# Side-chain replacements in a nanobody against a DUF3892 protein

The target was a DUF3892 domain-containing protein from Micromonosporaceae: MSVTTRQDQMVDPTPATDKKNVESAVVEGRTLELRVGNINGVQHVWTRLTEPKPGDVIWIERTTDGGAHWKAFGKRTITAGGRNYTDALRTDPSDQVRMRAHTDLKDGDAYQTAPF

The starting binder was a 123-residue nanobody (VHH): DVQLVESGGGLVQPGGSLRLSCAASGRTFSSYNMGWFRQAPGKEREFIGAINRDTGKKYYALSEYGRFTISRDNSKNTLYLQMNSLRPEDTAVYYCAATRDDSISMSSPYDYWGQGTLVTVSS

Predicted structure:
Amino acid sequence: MSVTTRQDQMVDPTPATDKKNVESAVVEGRTLELRVGNINGVQHVWTRLTEPKPGDVIWIERTTDGGAHWKAFGKRTITAGGRNYTDALRTDPSDQVRMRAHTDLKDGDAYQTAPF
Amino acid sequence: DVQLVESGGGLVQPGGSLRLSCAASGRTFSSYNMGWFRQAPGKEREFIGAINRDTGKKYYALSEYGRFTISRDNSKNTLYLQMNSLRPEDTAVYYCAATRDDSISMSSPYDYWGQGTLVTVSS
């Protein structure tokens, strides 16, 4: 079993427990959130955008090298009545592995949270 | 190639405001995505925000949301950062940067950098 394979897996956070925001802000009538929760006993994070408009885009970014390079995961264009959150990535205790939430608003600007 | 020179830094009291300017020379200013970054002593360089060269869409890091506004004036080849409600933790060297890369986040590595301007927020 490869550690890299597990770190790159995204999972549906809908059943996660102990969900909370670790970063959040109101931007142009939406709330951009970096969510944390536990899935099968393992901490994960994902991006959620509440009060979205159709066409708003969300994703999560992860660094594994302390912020020198960031990779995007789980990009989703929100549709009417559709899901407003990304799939989740597991966290890592190393300070070299961090995540941040992103949105690109269809009729507005783009925003990113501080990394977690 | 483009050359970037920041100005407008200085000492300001908490709660104060500053406007930083980034003057560009060399190649056509309007052909670059432009961004602002800062670096406090002993900390990593931090993305503040950027403007897309084609659409003018702004991209912001949320740590300063609502306090900092980025803008550009292509007729003057100048990028601006308006900083309001300044706090001691805003003390840093502020850099402007330019790139032709169209990454989705606009926080990807930039090719051209100014030398920076120091902002000190202290009573």

All structures and binding outcomes described here were predicted by computation, not measured. Numbering runs sequentially along each chain rather than following an antibody scheme, and residues belong to the binder unless assigned to the target.

The site centred on a target strand running from Gly108 to Gln112. The binder's CDR2 loop and adjoining framework paired with it through backbone hydrogen bonds, while Leu62 and Tyr65 covered target Val27 and Tyr111. The CDR3 loop reached target Trp59, Lys75 and Arg100. Each variant was compared with the template, the best design up to that point.

## p.Ser105Arg and p.Ser107Leu

In CDR3, Ser105 grazed target Trp59, Glu61 and His102, and Ser107 hydrogen-bonded to target Arg100. With arginine and leucine in their places, predicted binding was weaker than for the template. Arg105 only brushed target Trp59, and Leu107 made no lasting contact. Leucine's side chain cannot hydrogen-bond, and a positive charge near target Arg100 may have added to the cost.

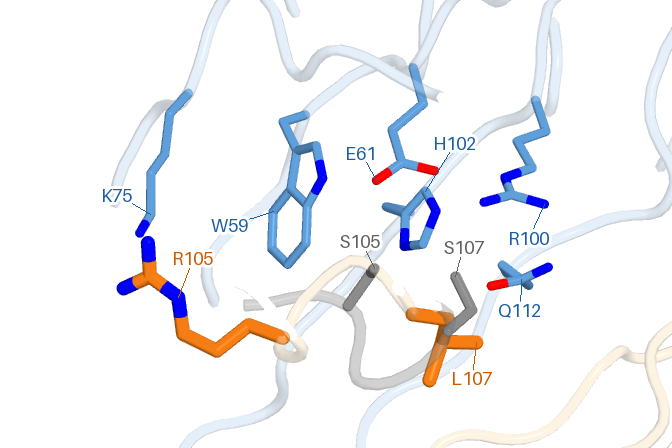
The p.Ser105Arg and p.Ser107Leu replacements, with old side chains gray, new ones orange and target residues, including Trp59, Glu61 and Arg100, blue. These views use one predicted model apiece and draw its polar contacts as dashes; some don't hold up in repeat predictions, and the text doesn't count them.

## p.Lys57Val and p.Tyr59Ile

In CDR2, Lys57 formed a salt bridge with target Asp104 and hydrogen bonds to the backbone of target Leu105 and Gly108. Tyr59 rested on target Ala110. With valine and isoleucine substituted, predicted binding went down sharply. The binder could not be placed reliably, plausibly because valine lacks the charged amino group that made lysine's polar contacts.

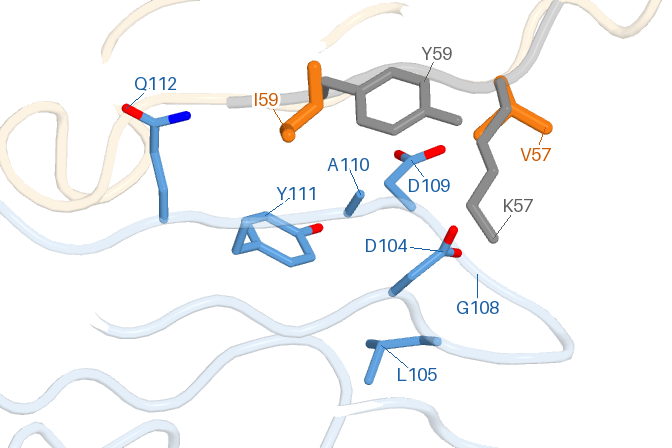
The p.Lys57Val and p.Tyr59Ile variant laid onto the template's pose, beside target Asp104, Gly108 and Ala110.

## p.Lys57Ile and p.Tyr59Arg

Here isoleucine replaced the lysine bridging to target Asp104, and arginine replaced the tyrosine on target Ala110. The pair was predicted to strongly disfavor complex formation. No dependable arrangement emerged, suggesting that a positive charge two positions along could not stand in for Lys57.

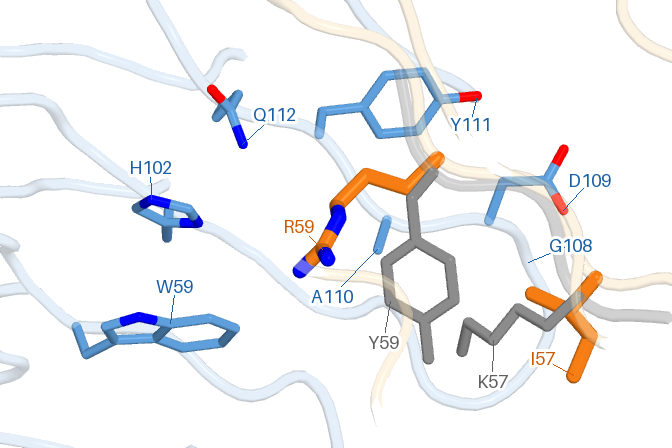
The p.Lys57Ile and p.Tyr59Arg variant laid onto the template's pose, near target His102, Asp109 and Ala110.

## p.Lys58Arg

Lys58 in CDR2 lay against target Asp109 and paired its backbone with target Ala110. The arginine variant's affinity was estimated to be higher than the template's. Arg58 kept those contacts and added a salt bridge to target Asp109, probably because its longer side chain and broad guanidinium group met the carboxylate more easily. This variant became the template.

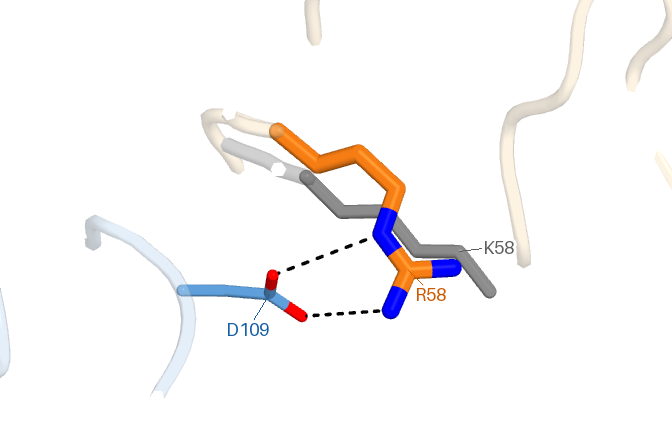
The p.Lys58Arg replacement beside target Asp109.

## p.Arg58Lys and p.Pro109Trp

Arg58, bridged to target Asp109, reverted to lysine, while CDR3's Pro109, which touched target His69, became tryptophan. These replacements strongly disfavored binding in the model. The salt bridge vanished, and Trp109 found no steady partner. Ile104 also left target Trp59 and Lys75 as Met106 met target Trp70, so a rearranged CDR3 may have compounded the loss.

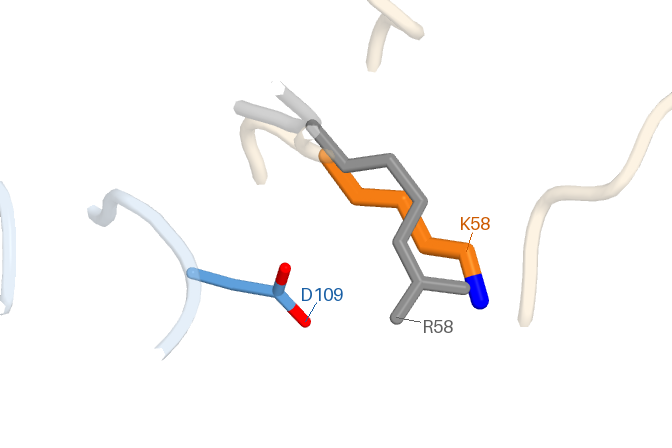
The p.Arg58Lys replacement beside target Asp109.

## p.Tyr59Met and p.Pro109Phe

Tyr59 sat on target Ala110, and Pro109 on target His69. Predicted affinity after their replacement stood below the template's. Met59 and Phe109 kept those contacts, and Met59 added target His102. However, Ile104 again lost its partners as Met106 reached target Trp70, hinting that proline's rigid ring helped to shape the loop.

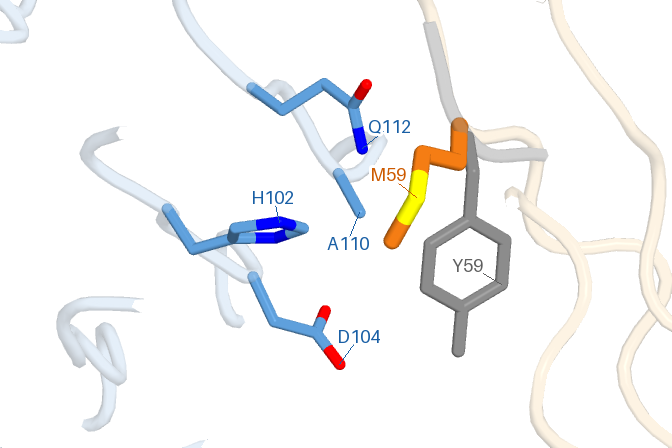
The p.Tyr59Met replacement with target His102, Asp104, Ala110 and Gln112.

## p.Arg58Lys and p.Ser105Thr

In the template, Arg58 paired with target Asp109, while Ser105 touched target Trp59 and hydrogen-bonded to target Glu61. With lysine and threonine in place, modelled binding was weaker. Lys58 made a hydrogen bond instead of the salt bridge, Thr105 merely leaned on target Glu61, and Pro109 left target His69. Either replacement could have been responsible.

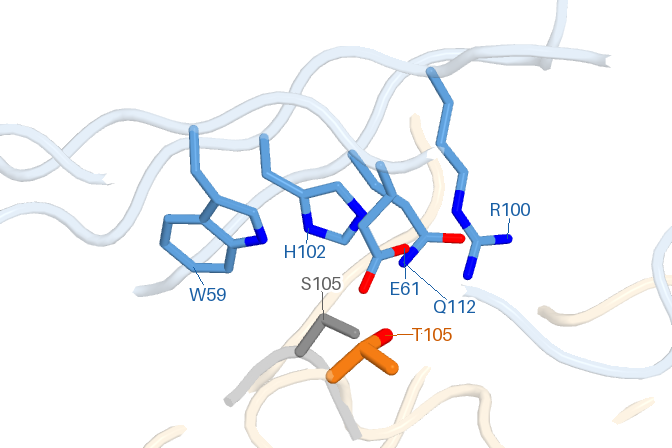
The p.Ser105Thr replacement among target Trp59, Glu61 and Arg100.

## p.Arg58Tyr and p.Ser105Leu

The same residues, polar partners of target Asp109 and Glu61, became tyrosine and leucine. Computed binding fell steeply, and the binder's position was left uncertain. Tyrosine carries no positive charge and leucine no hydroxyl, so both acidic groups probably lost favorable partners.

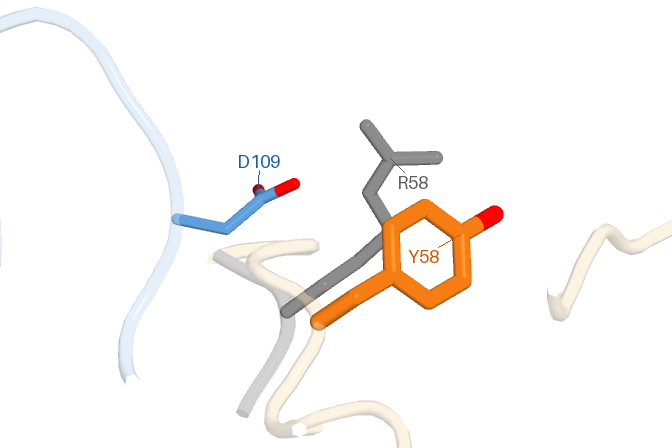
The p.Arg58Tyr replacement beside target Asp109.

## p.Pro109Phe and p.Asp111Glu

Pro109 contacted target His69, whereas Asp111, also in CDR3, had no regular target contact. Replacing both was predicted to disfavor complex formation. Neither new side chain engaged the target. Ile104 lost its contacts, Ser105 lost its bond to target Glu61, and Met106 met target Trp70, again suggesting a loop disturbed by the removal of proline.

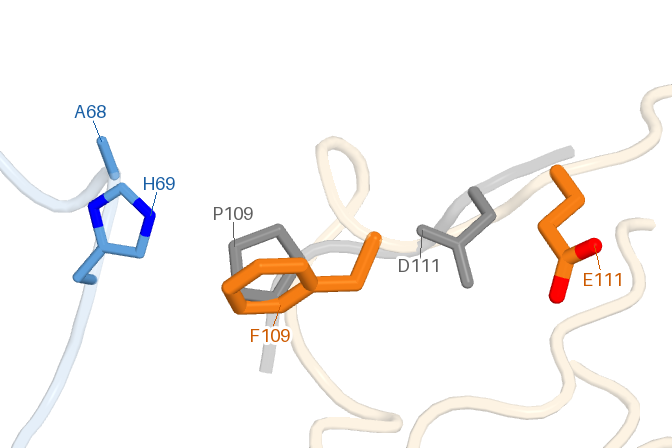
The p.Pro109Phe and p.Asp111Glu replacements with target Ala68 and His69.

## p.Ile104Glu and p.Ser108Asp

In CDR3, Ile104 lay against target Trp59 and Lys75, and Ser108 had no consistent partner. The doubly acidic variant's affinity was estimated to exceed the template's. Glu104 touched target Trp59 and Ala72 and formed a salt bridge with target Lys75. Asp108 met target His69 and hydrogen-bonded to the backbone of target Trp70.

Elsewhere, Ser105 switched its hydrogen bond from target Glu61 to target Arg100, and Tyr59 reached target His102. The carboxylates seemed to suit the basic side chain and backbone donor on offer, although their contributions could not be separated. Both were carried forward with Arg58.

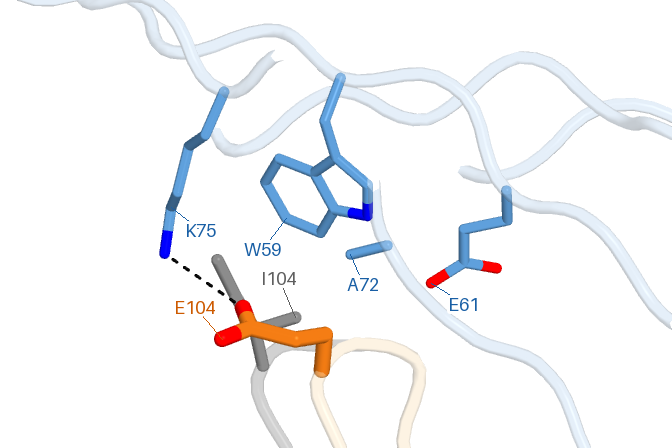
The p.Ile104Glu replacement with target Trp59, Glu61, Ala72 and Lys75.

## p.Lys57Gly and p.Asp108Glu

Lys57 held target Asp104 and the nearby backbone, while Asp108 engaged target His69 and Trp70. Glycine and glutamate at these positions heavily disfavored predicted binding. No trustworthy pose resulted. Removing the lysine side chain was a likely cause, though the longer acid may also have fitted poorly.

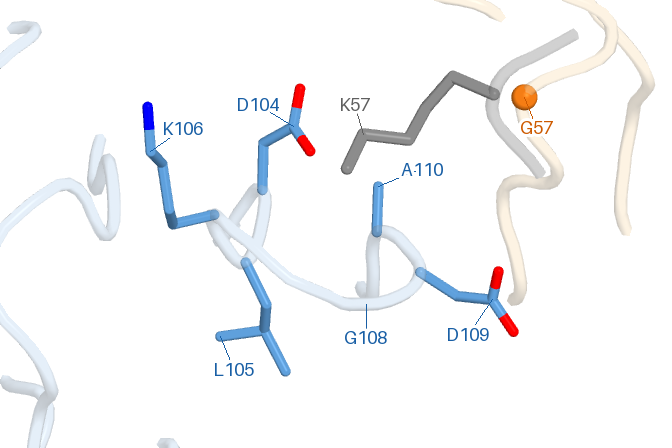
The p.Lys57Gly replacement near target Asp104, Leu105 and Gly108.

## p.Ser105Thr and p.Ser107Asp

Both serines hydrogen-bonded to target Arg100. Computed affinity after their replacement stood far below the template's. Asp107 did form a salt bridge with that arginine, but Thr105 lay against target Glu61 and Trp70 instead. Glu104 lost target Trp59 and Lys75, and Asp108 lost target His69. The new charge pair apparently could not repay the disruption along the loop.

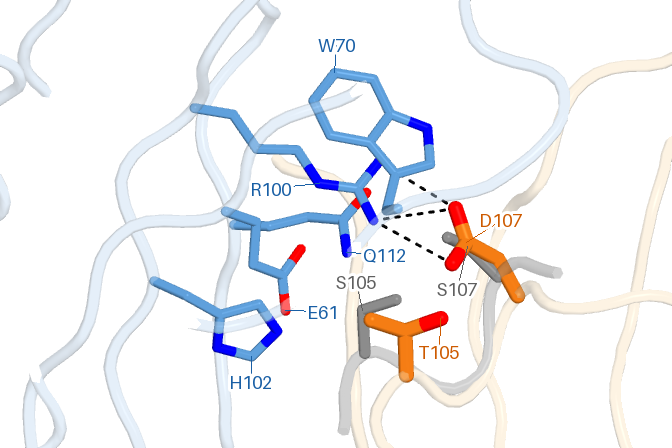
The p.Ser105Thr and p.Ser107Asp replacements near target Glu61, Trp70 and Arg100.

## p.Tyr59Phe and p.Pro109Met

Tyr59 touched target His102 and Ala110, and Pro109 touched target His69. With phenylalanine and methionine in place, predicted binding was much weaker than for the template. Phe59 additionally reached target Tyr111 and Gln112, but Met109 made no stable contact. Arg58 lost its salt bridge, Tyr60 left target Asp109, and Glu104 left target Trp59. These losses probably outweighed the extra packing.

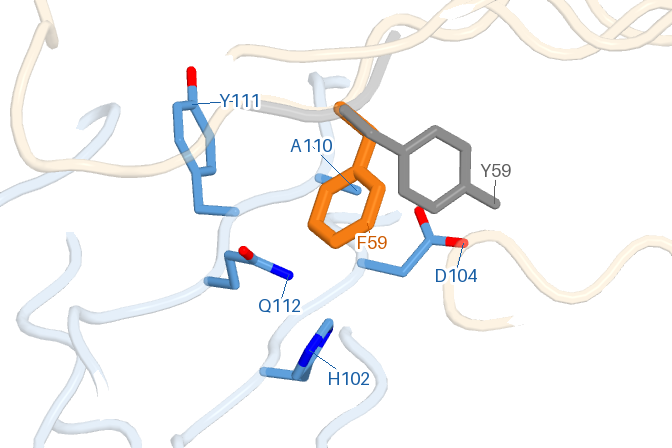
The p.Tyr59Phe replacement with target His102, Ala110, Tyr111 and Gln112.

## p.Tyr59Thr and p.Asp101Arg

Tyr59, lying on target His102 and Ala110, became threonine, and CDR3's Asp101, which lacked a steady target contact, became arginine. Predicted binding went up, and this variant became the template.

Thr59 retained only target Ala110, and Arg101 found no lasting partner. Glu104 moved to target Lys71, giving up target Trp59, Ala72 and the salt bridge to target Lys75. The contacts did not explain the gain, and neither replacement could be credited alone.

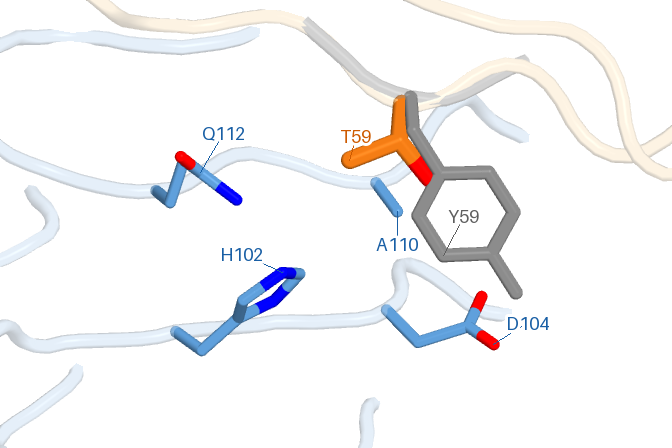
The p.Tyr59Thr replacement with target His102, Asp104, Ala110 and Gln112.

## p.Asp108Gly and p.Pro109Gly

Asp108 and Pro109 both lay against target His69, and Asp108 also bonded to the backbone of target Trp70. A pair of glycines was expected to disfavor complex formation. Each only skimmed target Ala68. Besides removing contacts, the glycines probably made the loop more flexible and costlier to order.

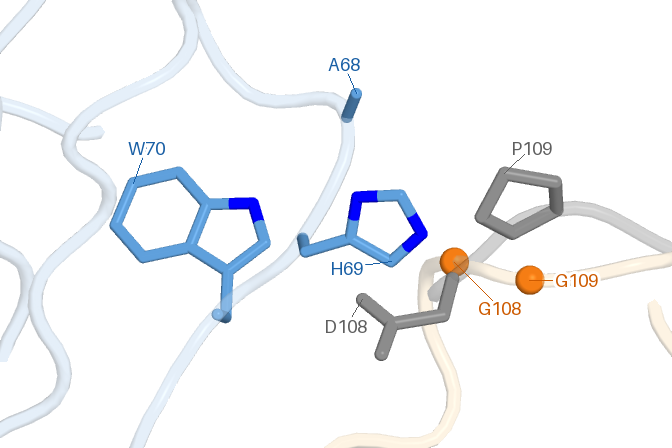
The p.Asp108Gly and p.Pro109Gly replacements beside target Ala68, His69 and Trp70.

## p.Lys57Leu

Lys57, with its salt bridge to target Asp104 and hydrogen bonds to the target backbone, was replaced alone. The leucine variant's affinity was estimated to be far lower than the template's. Leu57 touched target Asp104, Asp109 and Ala110 but made none of the polar bonds. This isolated change indicated that hydrocarbon bulk could not substitute for lysine's charged tip in an acidic site.

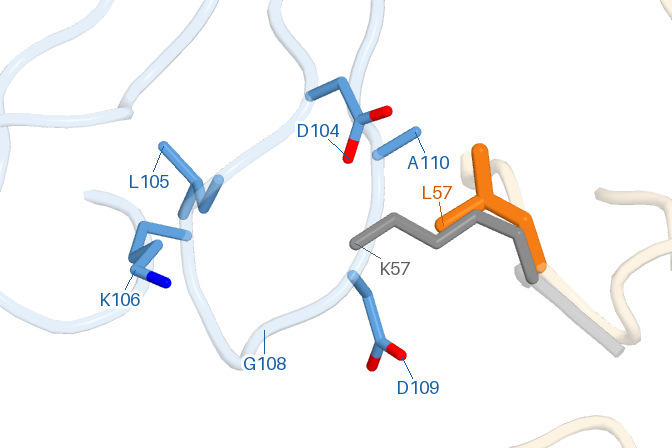
The p.Lys57Leu replacement among target Asp104, Asp109 and Ala110.

## p.Ser105Asn

Ser105 hydrogen-bonded to target Arg100. Asparagine at this position disfavored modelled binding. Asn105 instead lay against target Trp70 and bonded to its backbone. Although Leu62 gained target Leu32, Glu104 lost target Lys71 and Asp108 lost target His69. Even a polar side chain, if larger than serine, seemed to displace its neighbors.

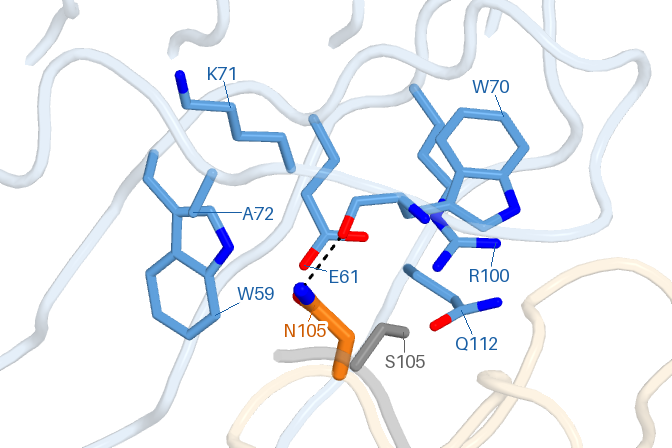
The p.Ser105Asn replacement near target Trp70, Lys71 and Arg100.

## p.Thr59Tyr and p.Asp108His

Thr59, on target Ala110, reverted to tyrosine, and Asp108, engaged with target His69 and Trp70, became histidine. Predicted affinity stood below the template's. Tyr59 kept target Ala110, but His108 had no persistent contact and Pro109 left target His69. Glu104 returned from target Lys71 to target Trp59 and Lys75, and Ser105 regained its bond to target Glu61. Losing aspartate's hold on the target loop was a plausible cause, but the reversion may have contributed.

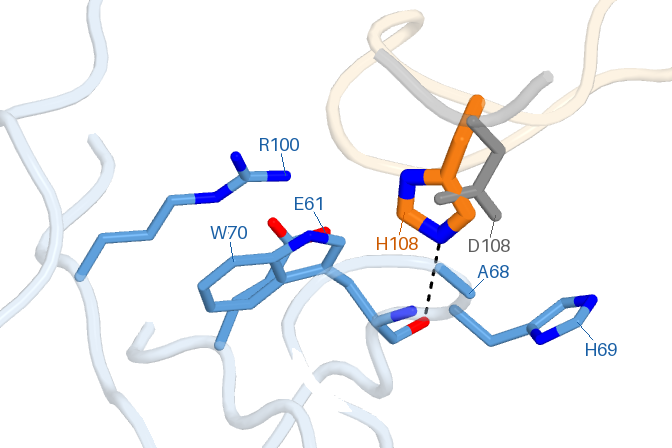
The p.Asp108His replacement near target Ala68, His69 and Trp70.

## The resulting design and what the target favored

The best design carried p.Lys58Arg, p.Tyr59Thr, p.Asp101Arg, p.Ile104Glu and p.Ser108Asp. Its interface was modelled with confidence, and it was predicted to bind far better than the starting nanobody.

Its sequence was: DVQLVESGGGLVQPGGSLRLSCAASGRTFSSYNMGWFRQAPGKEREFIGAINRDTGKRTYALSEYGRFTISRDNSKNTLYLQMNSLRPEDTAVYYCAATRRDSESMSDPYDYWGQGTLVTVSS

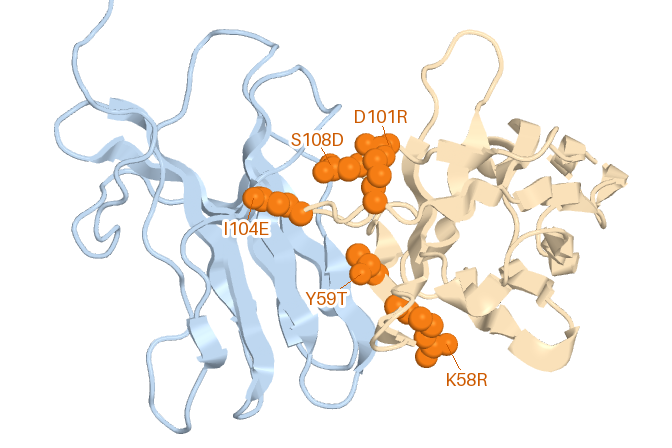
The whole final complex, with the target pale blue, the binder pale orange and side chains that differ from the start as orange spheres.

The predictions favored positive charge in CDR2: lysine at 57 for target Asp104 and the adjacent backbone, and arginine at 58 for target Asp109. Alongside them, the backbones of Arg58, Tyr60 and Leu62 paired with the target strand, Leu62 and Tyr65 covered target Val27 and Tyr111, and Phe47 met target Gln112. These framework residues were never varied. Threonine at 59 and arginine at 101 were favored together, for reasons that remained unclear.

In CDR3, the predictions favored acidic residues at 104 and 108, introduced as a pair and facing the target's lysines and its His69–Trp70 loop. They also favored small serines at 105 and 107 beside target Arg100, and proline at 109 against target His69.

The changes to avoid, on this computed evidence, were a nonpolar residue or glycine at 57, loss of arginine at 58 and a larger side chain at 105. Every variant that replaced Ser107, Asp108 or Pro109 also fared worse, though always with a second replacement present. An added contact was no guarantee of better predicted binding when established ones were lost.